Student: The target is a DUF192 domain-containing protein from a Dehalococcoidia bacterium: MSLKGHAFVLEIAATPAERARGLMHRESLAENAGMLFVFPQESHLNFWMKNTLISLDILYMDSAGVVVDIQTMVPQPGVPDSELRHYPSAAPAQYALEINAGLAESLGFAVGNQAYFR

The starting antibody Fv is: VH: QVQLVQSGAEVKKPGSSVKVSCKASGGTFRYSAISWVRQAPGQGLEWMGGIIPIFGKANYAQKFQGRVTITADESTSTAYMELSSLRSEDTAVYYCARRDFEGGFYILGVFTNLDIWGQGTTVTVSS VL: QSALTQPASVSASPGQSITISCTGTSSEVGNLNYASWYQQHPGKAPKLLIFDVSNRPSGVSHRFSGSKSGNTASLTISGLQAEDEADYYCSSDTRKYYGVFGTGTKVTVL

Co-folded model of the target and the binder:
């Protein structure tokens, strides 16, 4: 996958079980690595940092691969599930990209950018 | 683990309104899609509308647009469905239902996959 | 007027297999990507059998299976038993973020 000419090597989370696991328990992520969450169709998505140890940027993308929302998510160790912060998408999305926190800003990613998945 | 408990049966006159409550037990109420589904005697299931509490705006089936109001109160983990201008054809059992699954995220805006159902609330509209 | 159409009834003898179809009849249903199936016995709330086309919730018999092709989802009940006599409904989300139920199918065990 590439975005604004920057290439990423992504793990794909496309089944319900893969999406539910996400990047839980990962202690690090290589600079150009990430996870692409693939949903069957557009919907309002909601992510959280349950059992997630590293700070992440999340990029929500519509069915065409256009970025519709960008947020930075931080770990919440020791926080009960009922108190975890949620990061709902600002618009319907079919894809969510998780990468190391700060990359979206440093690489100039913005709403309206087009991702290329091949 | 998650349960939905609905308010009791109601008998209403034509032209009045009914408000049915649905209290959830469980910590995911704010982020879960809650659907309202009715079933008239001898008839099929009919999706009326639903809400995802964090977004605050309900979605309604076109048939009920303008007569149904669906709301959520996060402080009590309770959803409400109010149906106005009642007619005899509105006599039915009214269910609330939600998707219940665990994971690193929830899929918002999906009003199917309803594995937790309330017990149903019978509403009878007669003069 | 339902956007999802099912046969009104299906019957078979114990031990046989049946398949119930659920066909999208309008553009707003899409490809049934979130198709689910419910069983309802008289006087009871519906019970989820299948979600996301083909997944069974914990505690649902392996005799129930789901699939789809194009705009048609299918529920298969293998090894039909007397307790399978019930009403069956499919459901899906629409492109406009609505839920919709199918017309329902009465299954009779002969």
């Amino acid at each position: 996958m590439s975005l604004k000419g920057h290439a990423f090597v992504l793990e794909i989370a496309a089944t319900p079980a893969e999406r539910a696991r996400g990047l839980m328990h990962r202690e690090s992520l290589a600079e150009n690595a990430g996870m692409l969450f693939v949903f069957p169709q557009e919907s309002h998505l909601n992510f959280w940092m349950k059992n997630t140890l590293i700070s992440l940027d999340i990029l929500y993308m519509d069915s065409a691969g256009v970025v519709v929302d960008i947020q930075t998510m931080v770990p919440q160790p020791g926080v009960p599930d009922s108190e975890l912060r949620h990061y709902p998408s600002a618009a319907p999305a079919q894809y969510a990209l998780e990468i190391n926190a700060g990359l979206a800003e440093s690489l100039g990613f913005a709403v309206g950018n087009q991702a290329y998945f091949r | 683990q998650v349960q939905l408990v609905q308010s009791g049966a109601e008998v209403k006159k034509p032209g009045s309104s009914v408000k049915v409550s649905c209290k959830a037990s469980g910590g995911t109420f704010r982020y879960s899609a809650i659907s309202w589904v009715r079933q008239a005697p001898g008839q099929g299931l009919e999706w009326m509308g639903g809400i995802i509490p964090i977004f605050g705006k309900a979605n309604y089936a076109q048939k009920f647009q303008g007569r149904v109001t669906i709301t959520a109160d996060e402080s009590t983990s309770t959803a409400y469905m109010e149906l106005s201008s009642l007619r005899s054809e509105d006599t039915a059992v009214y269910y609330c239902a939600r998707r219940d699954f665990e994971g690193g995220f929830y899929i918002l805006g999906v009003f199917t996959n309803l594995d937790i159902w309330g017990q149903g609330t019978t509403v009878t509209v007669s003069s | 007027q339902s956007a999802l159409t099912q046969p009104a009834s299906v019957s078979a003898s114990p031990g046989q297999s049946i398949t119930i179809s659920c066909t999208g009849t309008s553009s707003e249903v899409g490809n049934l990507n979130y198709a689910s199936w419910y069983q309802q016995h008289p006087g009871k709330a519906p019970k989820l059998l299948i979600f996301d086309v083909s997944n069974r919730p914990s505690g649902v018999s392996h005799r129930f299976s789901g699939s789809k092709s194009g705009n048609t989802a299918s529920l298969t009940i293998s090894g039909l038993q007397a307790e399978d006599e019930a009403d069956y409904y499919c459901s899906s989300d629409t492109r406009k973020y609505y839920g919709v139920f199918g017309t329902g199918t009465k299954v009779t065990v002969l």

Where do they meet?

Tutor: Mainly along the target's strand residues Leu45 to Phe47 and nearby loops, where CDR-H3 lies. HC and LC mark the antibody's heavy and light chains, each numbered sequentially; unmarked residues are the target's. Every structure and effect on binding here is computed, not measured.

Student: The first trial combines HC Tyr31Asp, Phe55Leu and Leu108Arg. The tyrosine (CDR-H1) touches His86, the phenylalanine (CDR-H2) His44 and Pro88, and the leucine (CDR-H3) lies along His44 to Asn46. Is this a weaker binder?

Tutor: Yes, predicted weaker, with no reliable placement on the target. Shrinking two aromatics and charging a nonpolar position may all contribute.

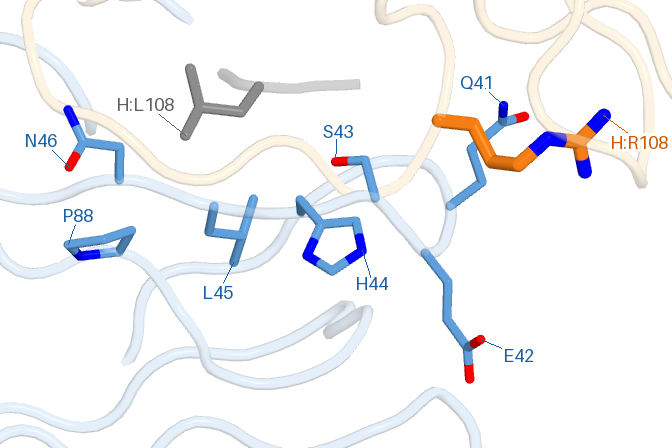
HC Leu108Arg overlaid on the earlier pose near His44 to Asn46, with the old side chain gray, the new orange and target residues blue. Only one of the repeated predictions is pictured each time, with dashes for its possible hydrogen bonds; the description keeps to bonds found in a majority of the models.

Student: LC Tyr34 (CDR-L1) rests on Pro40 and Gln41, and LC Tyr97 (CDR-L3) on Pro92. Can I order LC Tyr34Val with Tyr97Phe without losing binding?

Tutor: No, binding likely drops, and the docking becomes uncertain. Valine may be too short to cover Pro40, though either substitution could be responsible.

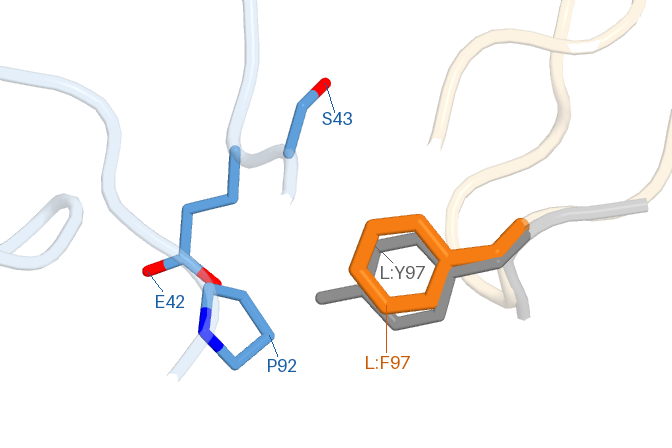
LC Tyr97Phe near Glu42, Ser43 and Pro92.

Student: In CDR-H3, HC Gly103 grazes Ala20, Trp48 and Lys50; HC Tyr106 pairs backbones with Asn46 and touches Trp48 and His86; HC Ile107 meets Phe39. Is HC Gly103Arg, Tyr106Arg and Ile107Trp an upgrade or a downgrade?

Tutor: A predicted downgrade, with no convincing pose. The added bulk may crowd the loop, and arginine may sit poorly near Lys50.

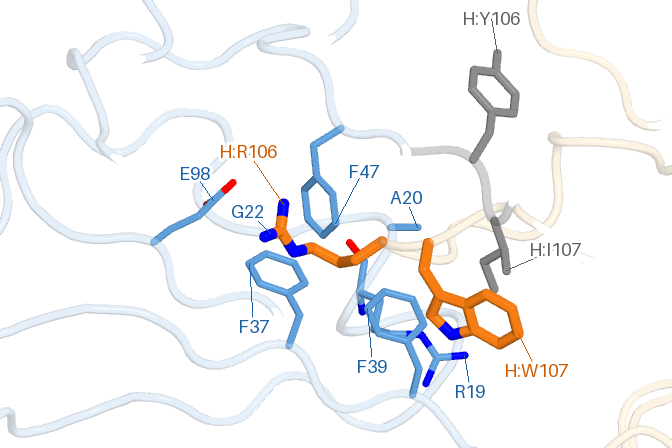
HC Tyr106Arg and Ile107Trp overlaid on the earlier pose, with Arg19, Phe39 and Phe47.

Student: In CDR-L3, LC Asp93 brushes Gln41. Is the interaction reinforced by LC Asp93Arg with Tyr97Pro, at the Pro92 contact?

Tutor: No, likely undermined, and no dependable complex emerges. Reversing a charge and constraining the backbone could distort this loop.

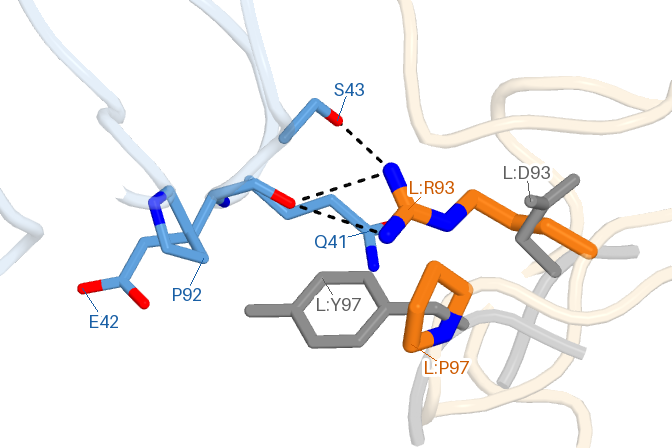
LC Asp93Arg and Tyr97Pro near Gln41 and Pro92.

Student: Do HC Ile107Thr and LC Tyr97Leu, at the Phe39 and Pro92 contacts, weaken binding?

Tutor: Yes, in the prediction, which settles on no clear arrangement. Small, polar threonine plausibly suits Phe39 less well, but its effect isn't isolated.

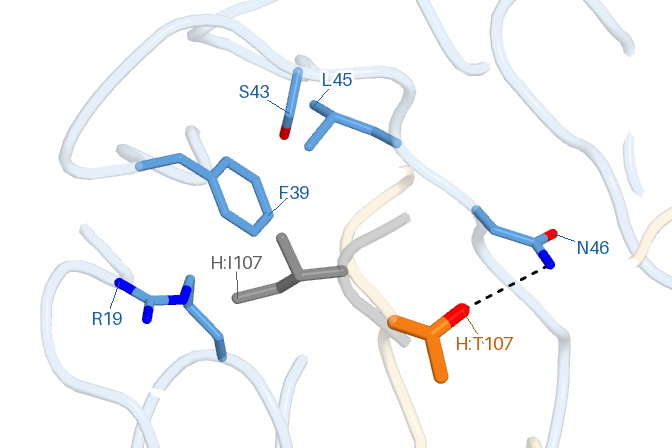
HC Ile107Thr near Phe39 and Leu45.

Student: HC Leu108 pairs backbones with His44, and LC Asn55 (CDR-L2) just reaches Pro16. Is HC Leu108Gly with LC Asn55Tyr safe to order?

Tutor: No, expect weaker binding and a doubtful pose. Glycine removes the side chain covering His44 to Asn46 and may loosen the loop.

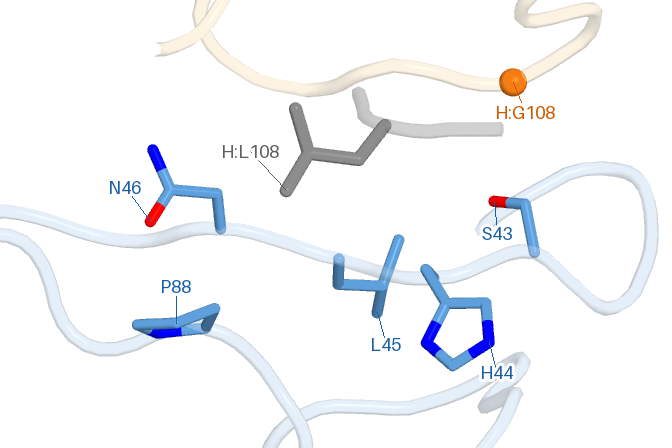
HC Leu108Gly overlaid on the earlier pose beside His44 to Asn46.

Student: LC Asn33 (CDR-L1) touches Pro40 and hydrogen-bonds to Gln41. Upgrade or downgrade for LC Asn33Ser, with Asn55Ile near Pro16?

Tutor: Neither; a predicted sideways move. The serine keeps Pro40 but loses the hydrogen bond, while the isoleucine settles against Pro16, perhaps compensating. The starting sequence remains the working design.

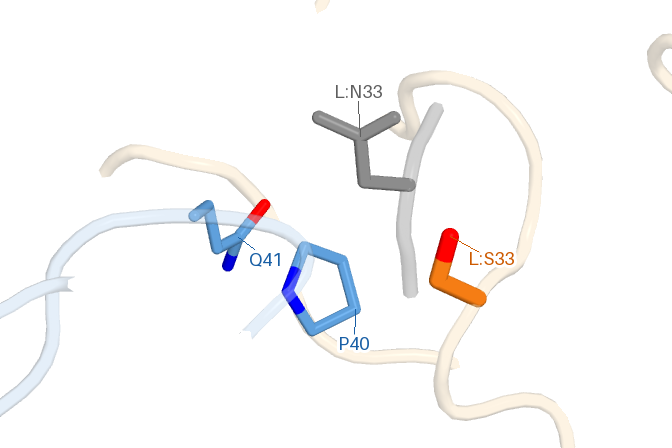
LC Asn33Ser beside Pro40 and Gln41.

Student: HC Gly104's backbone bonds to Trp48. Does HC Gly104Val reinforce binding, together with HC Leu108Pro at His44 and LC Tyr34Arg at Pro40?

Tutor: No, it is likely undermined, leaving the placement unresolved. Proline lacks the amide hydrogen used in backbone pairing, one plausible cause among several.

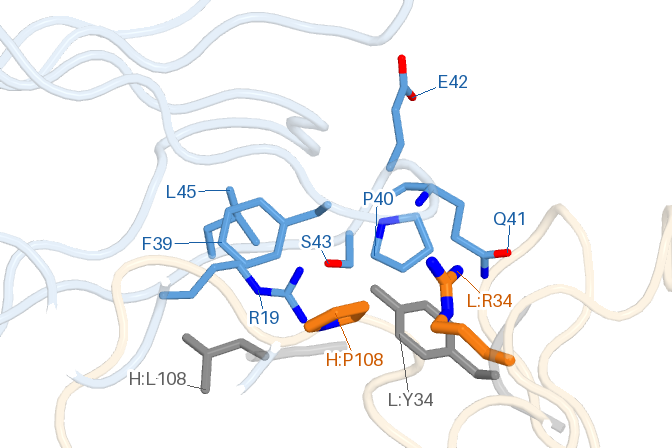
HC Leu108Pro and LC Tyr34Arg overlaid on the earlier pose near Pro40, Gln41 and Leu45.

Student: In CDR-H3, HC Phe105 sits among Ala20, Phe37, Phe39 and Phe47, while HC Gly109 skims His44. Do HC Phe105Tyr and Gly109Asp make a weaker binder?

Tutor: Not weaker; predicted stronger, in fact. The tyrosine gives up Phe37 but keeps the other contacts and hydrogen-bonds to Arg19. The aspartate meets Ser43 and bonds to His44's backbone and side chain. Both plausibly help by finding polar partners beside the nonpolar patch. This becomes the working design.

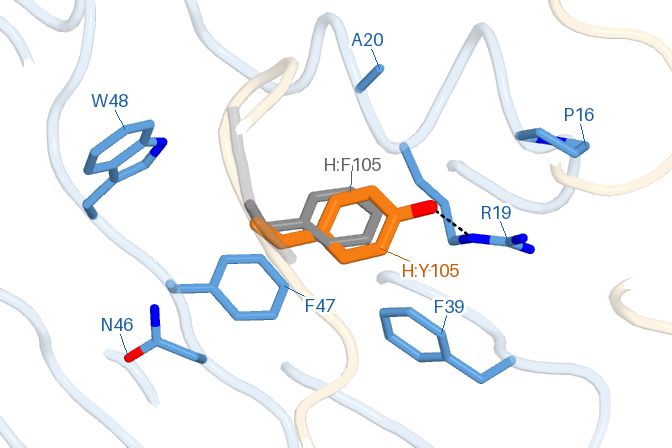
HC Phe105Tyr among Arg19, Ala20, Phe39 and Phe47.

Student: HC Gly103's backbone now bonds to Trp48, and HC Leu108 touches His44 and Asn46. Can I safely order HC Gly103Ser with Leu108Lys?

Tutor: No, binding likely drops. Both keep their backbone bonds, the serine adds Ala20 and the lysine Pro88, while HC Asp109 loses Ser43. These contacts don't clearly explain the drop; partly burying a charge might.

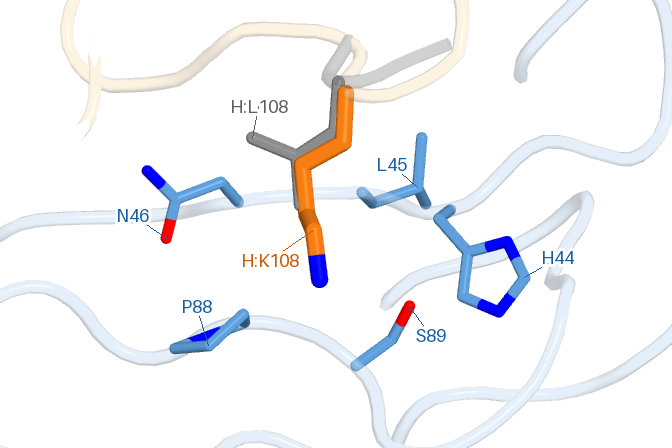
HC Leu108Lys near His44, Asn46 and Pro88.

Student: HC Tyr31 now touches His86 and Pro88, and HC Tyr106 lies against Asn46. Is HC Tyr31Glu with Tyr106Phe an upgrade or a downgrade?

Tutor: A computed upgrade, and the new working design. The glutamate only grazes Trp48 and Asp81. The phenylalanine keeps the Asn46 backbone pairing and adds Trp48 and His86, so a ring without its hydroxyl may nestle better, though the credit can't be divided.

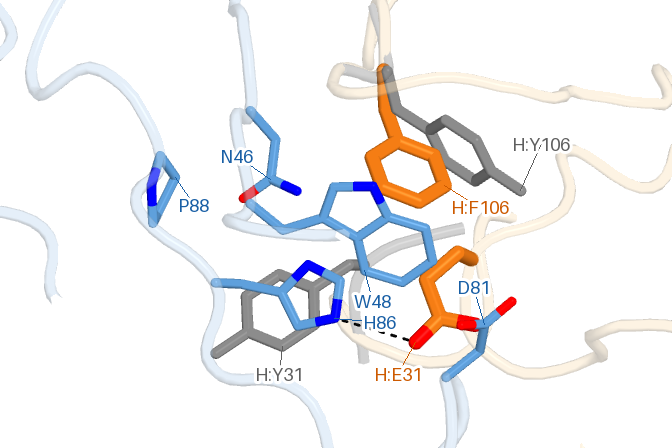
HC Tyr106Phe and Tyr31Glu near Asn46, Trp48, Asp81 and His86.

Student: HC Ile107 contacts Phe39, and LC Asn33 now bonds to Pro40's backbone. Do HC Ile107Phe and LC Asn33Asp reinforce the interaction?

Tutor: No, it is predicted to be badly undermined. The ring adds Ser43 and Leu45, but the aspartate loses the Pro40 bond, and hydrogen bonds from HC Asp109 to His44 and LC Asp93 to Gln41 disappear. Charged aspartate cannot donate to a backbone carbonyl, which may matter.

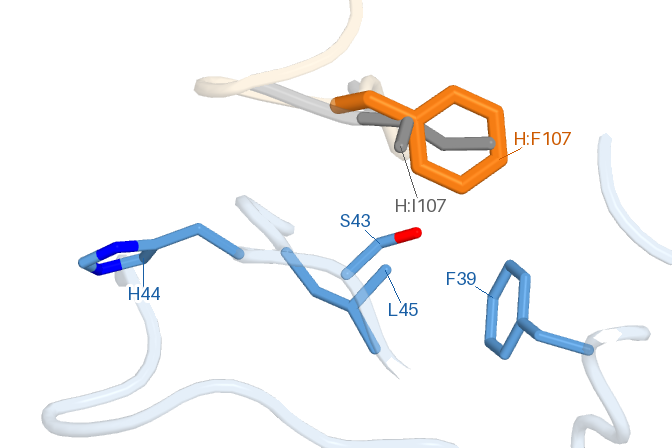
HC Ile107Phe near Phe39, Ser43 and Leu45.

Student: HC Ile52 (CDR-H2) has no stable contact, HC Gly104 pairs backbones with Ala20 and Trp48, and HC Ile107 still meets Phe39. Do HC Ile52Asn, Gly104Ser and Ile107Phe weaken binding?

Tutor: No, modelled binding strengthens, and all three enter the working design. The asparagine stays out of contact. The serine keeps both pairings and adds bonds to the Ala20 and Arg21 backbones, while the phenylalanine spans Phe39 and Leu45; either could help. Since that ring is accommodated here, LC Asn33Asp looks the likelier culprit before. Serine was tolerated at LC 33, so I suspect the charge.

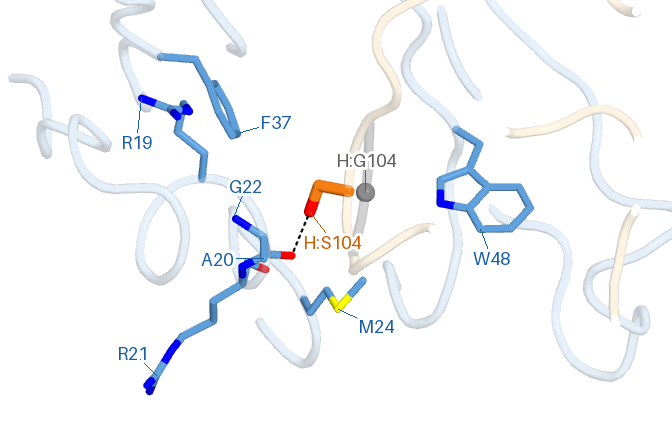
HC Gly104Ser near Ala20, Arg21 and Trp48.

Student: Framework residue LC Phe51 has no lasting contact, and LC Tyr97 now only brushes Glu42, Ser43 and Pro92. Can I order LC Phe51Leu with Tyr97His without worry?

Tutor: No, binding likely drops. The leucine stays clear of the target and the histidine only skims Glu42. Such faint contacts explain little; these aromatics may support the antibody's own loops.

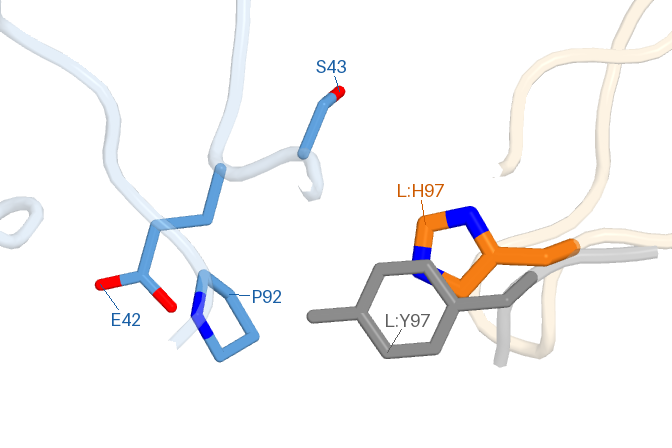
LC Tyr97His near Glu42, Ser43 and Pro92.

Student: Which design comes out best?

Tutor: The one carrying HC Tyr31Glu, Ile52Asn, Gly104Ser, Phe105Tyr, Tyr106Phe, Ile107Phe and Gly109Asp, with LC unchanged. It is predicted to bind far better than the start: VH: QVQLVQSGAEVKKPGSSVKVSCKASGGTFRESAISWVRQAPGQGLEWMGGINPIFGKANYAQKFQGRVTITADESTSTAYMELSSLRSEDTAVYYCARRDFEGSYFFLDVFTNLDIWGQGTTVTVSS VL: QSALTQPASVSASPGQSITISCTGTSSEVGNLNYASWYQQHPGKAPKLLIFDVSNRPSGVSHRFSGSKSGNTASLTISGLQAEDEADYYCSSDTRKYYGVFGTGTKVTVL

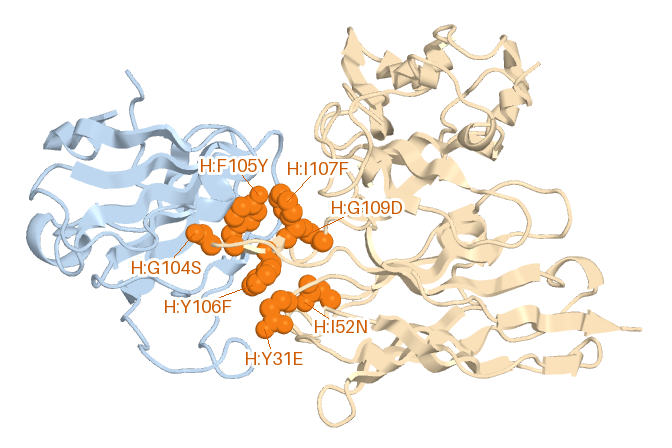
The final complex, target pale blue and binder pale orange, with substituted side chains as orange spheres.

Student: So what does this target want?

Tutor: The predictions favor a CDR-H3 that pairs its backbone with His44, Asn46 and Trp48. They favor aromatics at HC 105 to 107, covering Phe39, Leu45, Phe47 and Trp48, and leucine at HC 108. Around these go polar partners: HC Ser104 for the Ala20 and Arg21 backbones, HC Tyr105's hydroxyl for Arg19, and HC Asp109 for His44. LC Asn33 and Tyr34 cover Pro40 and Gln41.

They disfavor positive charges in this stretch of CDR-H3, aspartate at LC 33, and replacing HC Gly103, HC Leu108, LC Tyr34 or LC Tyr97. Every substitution came in combination, so each individual preference remains an inference.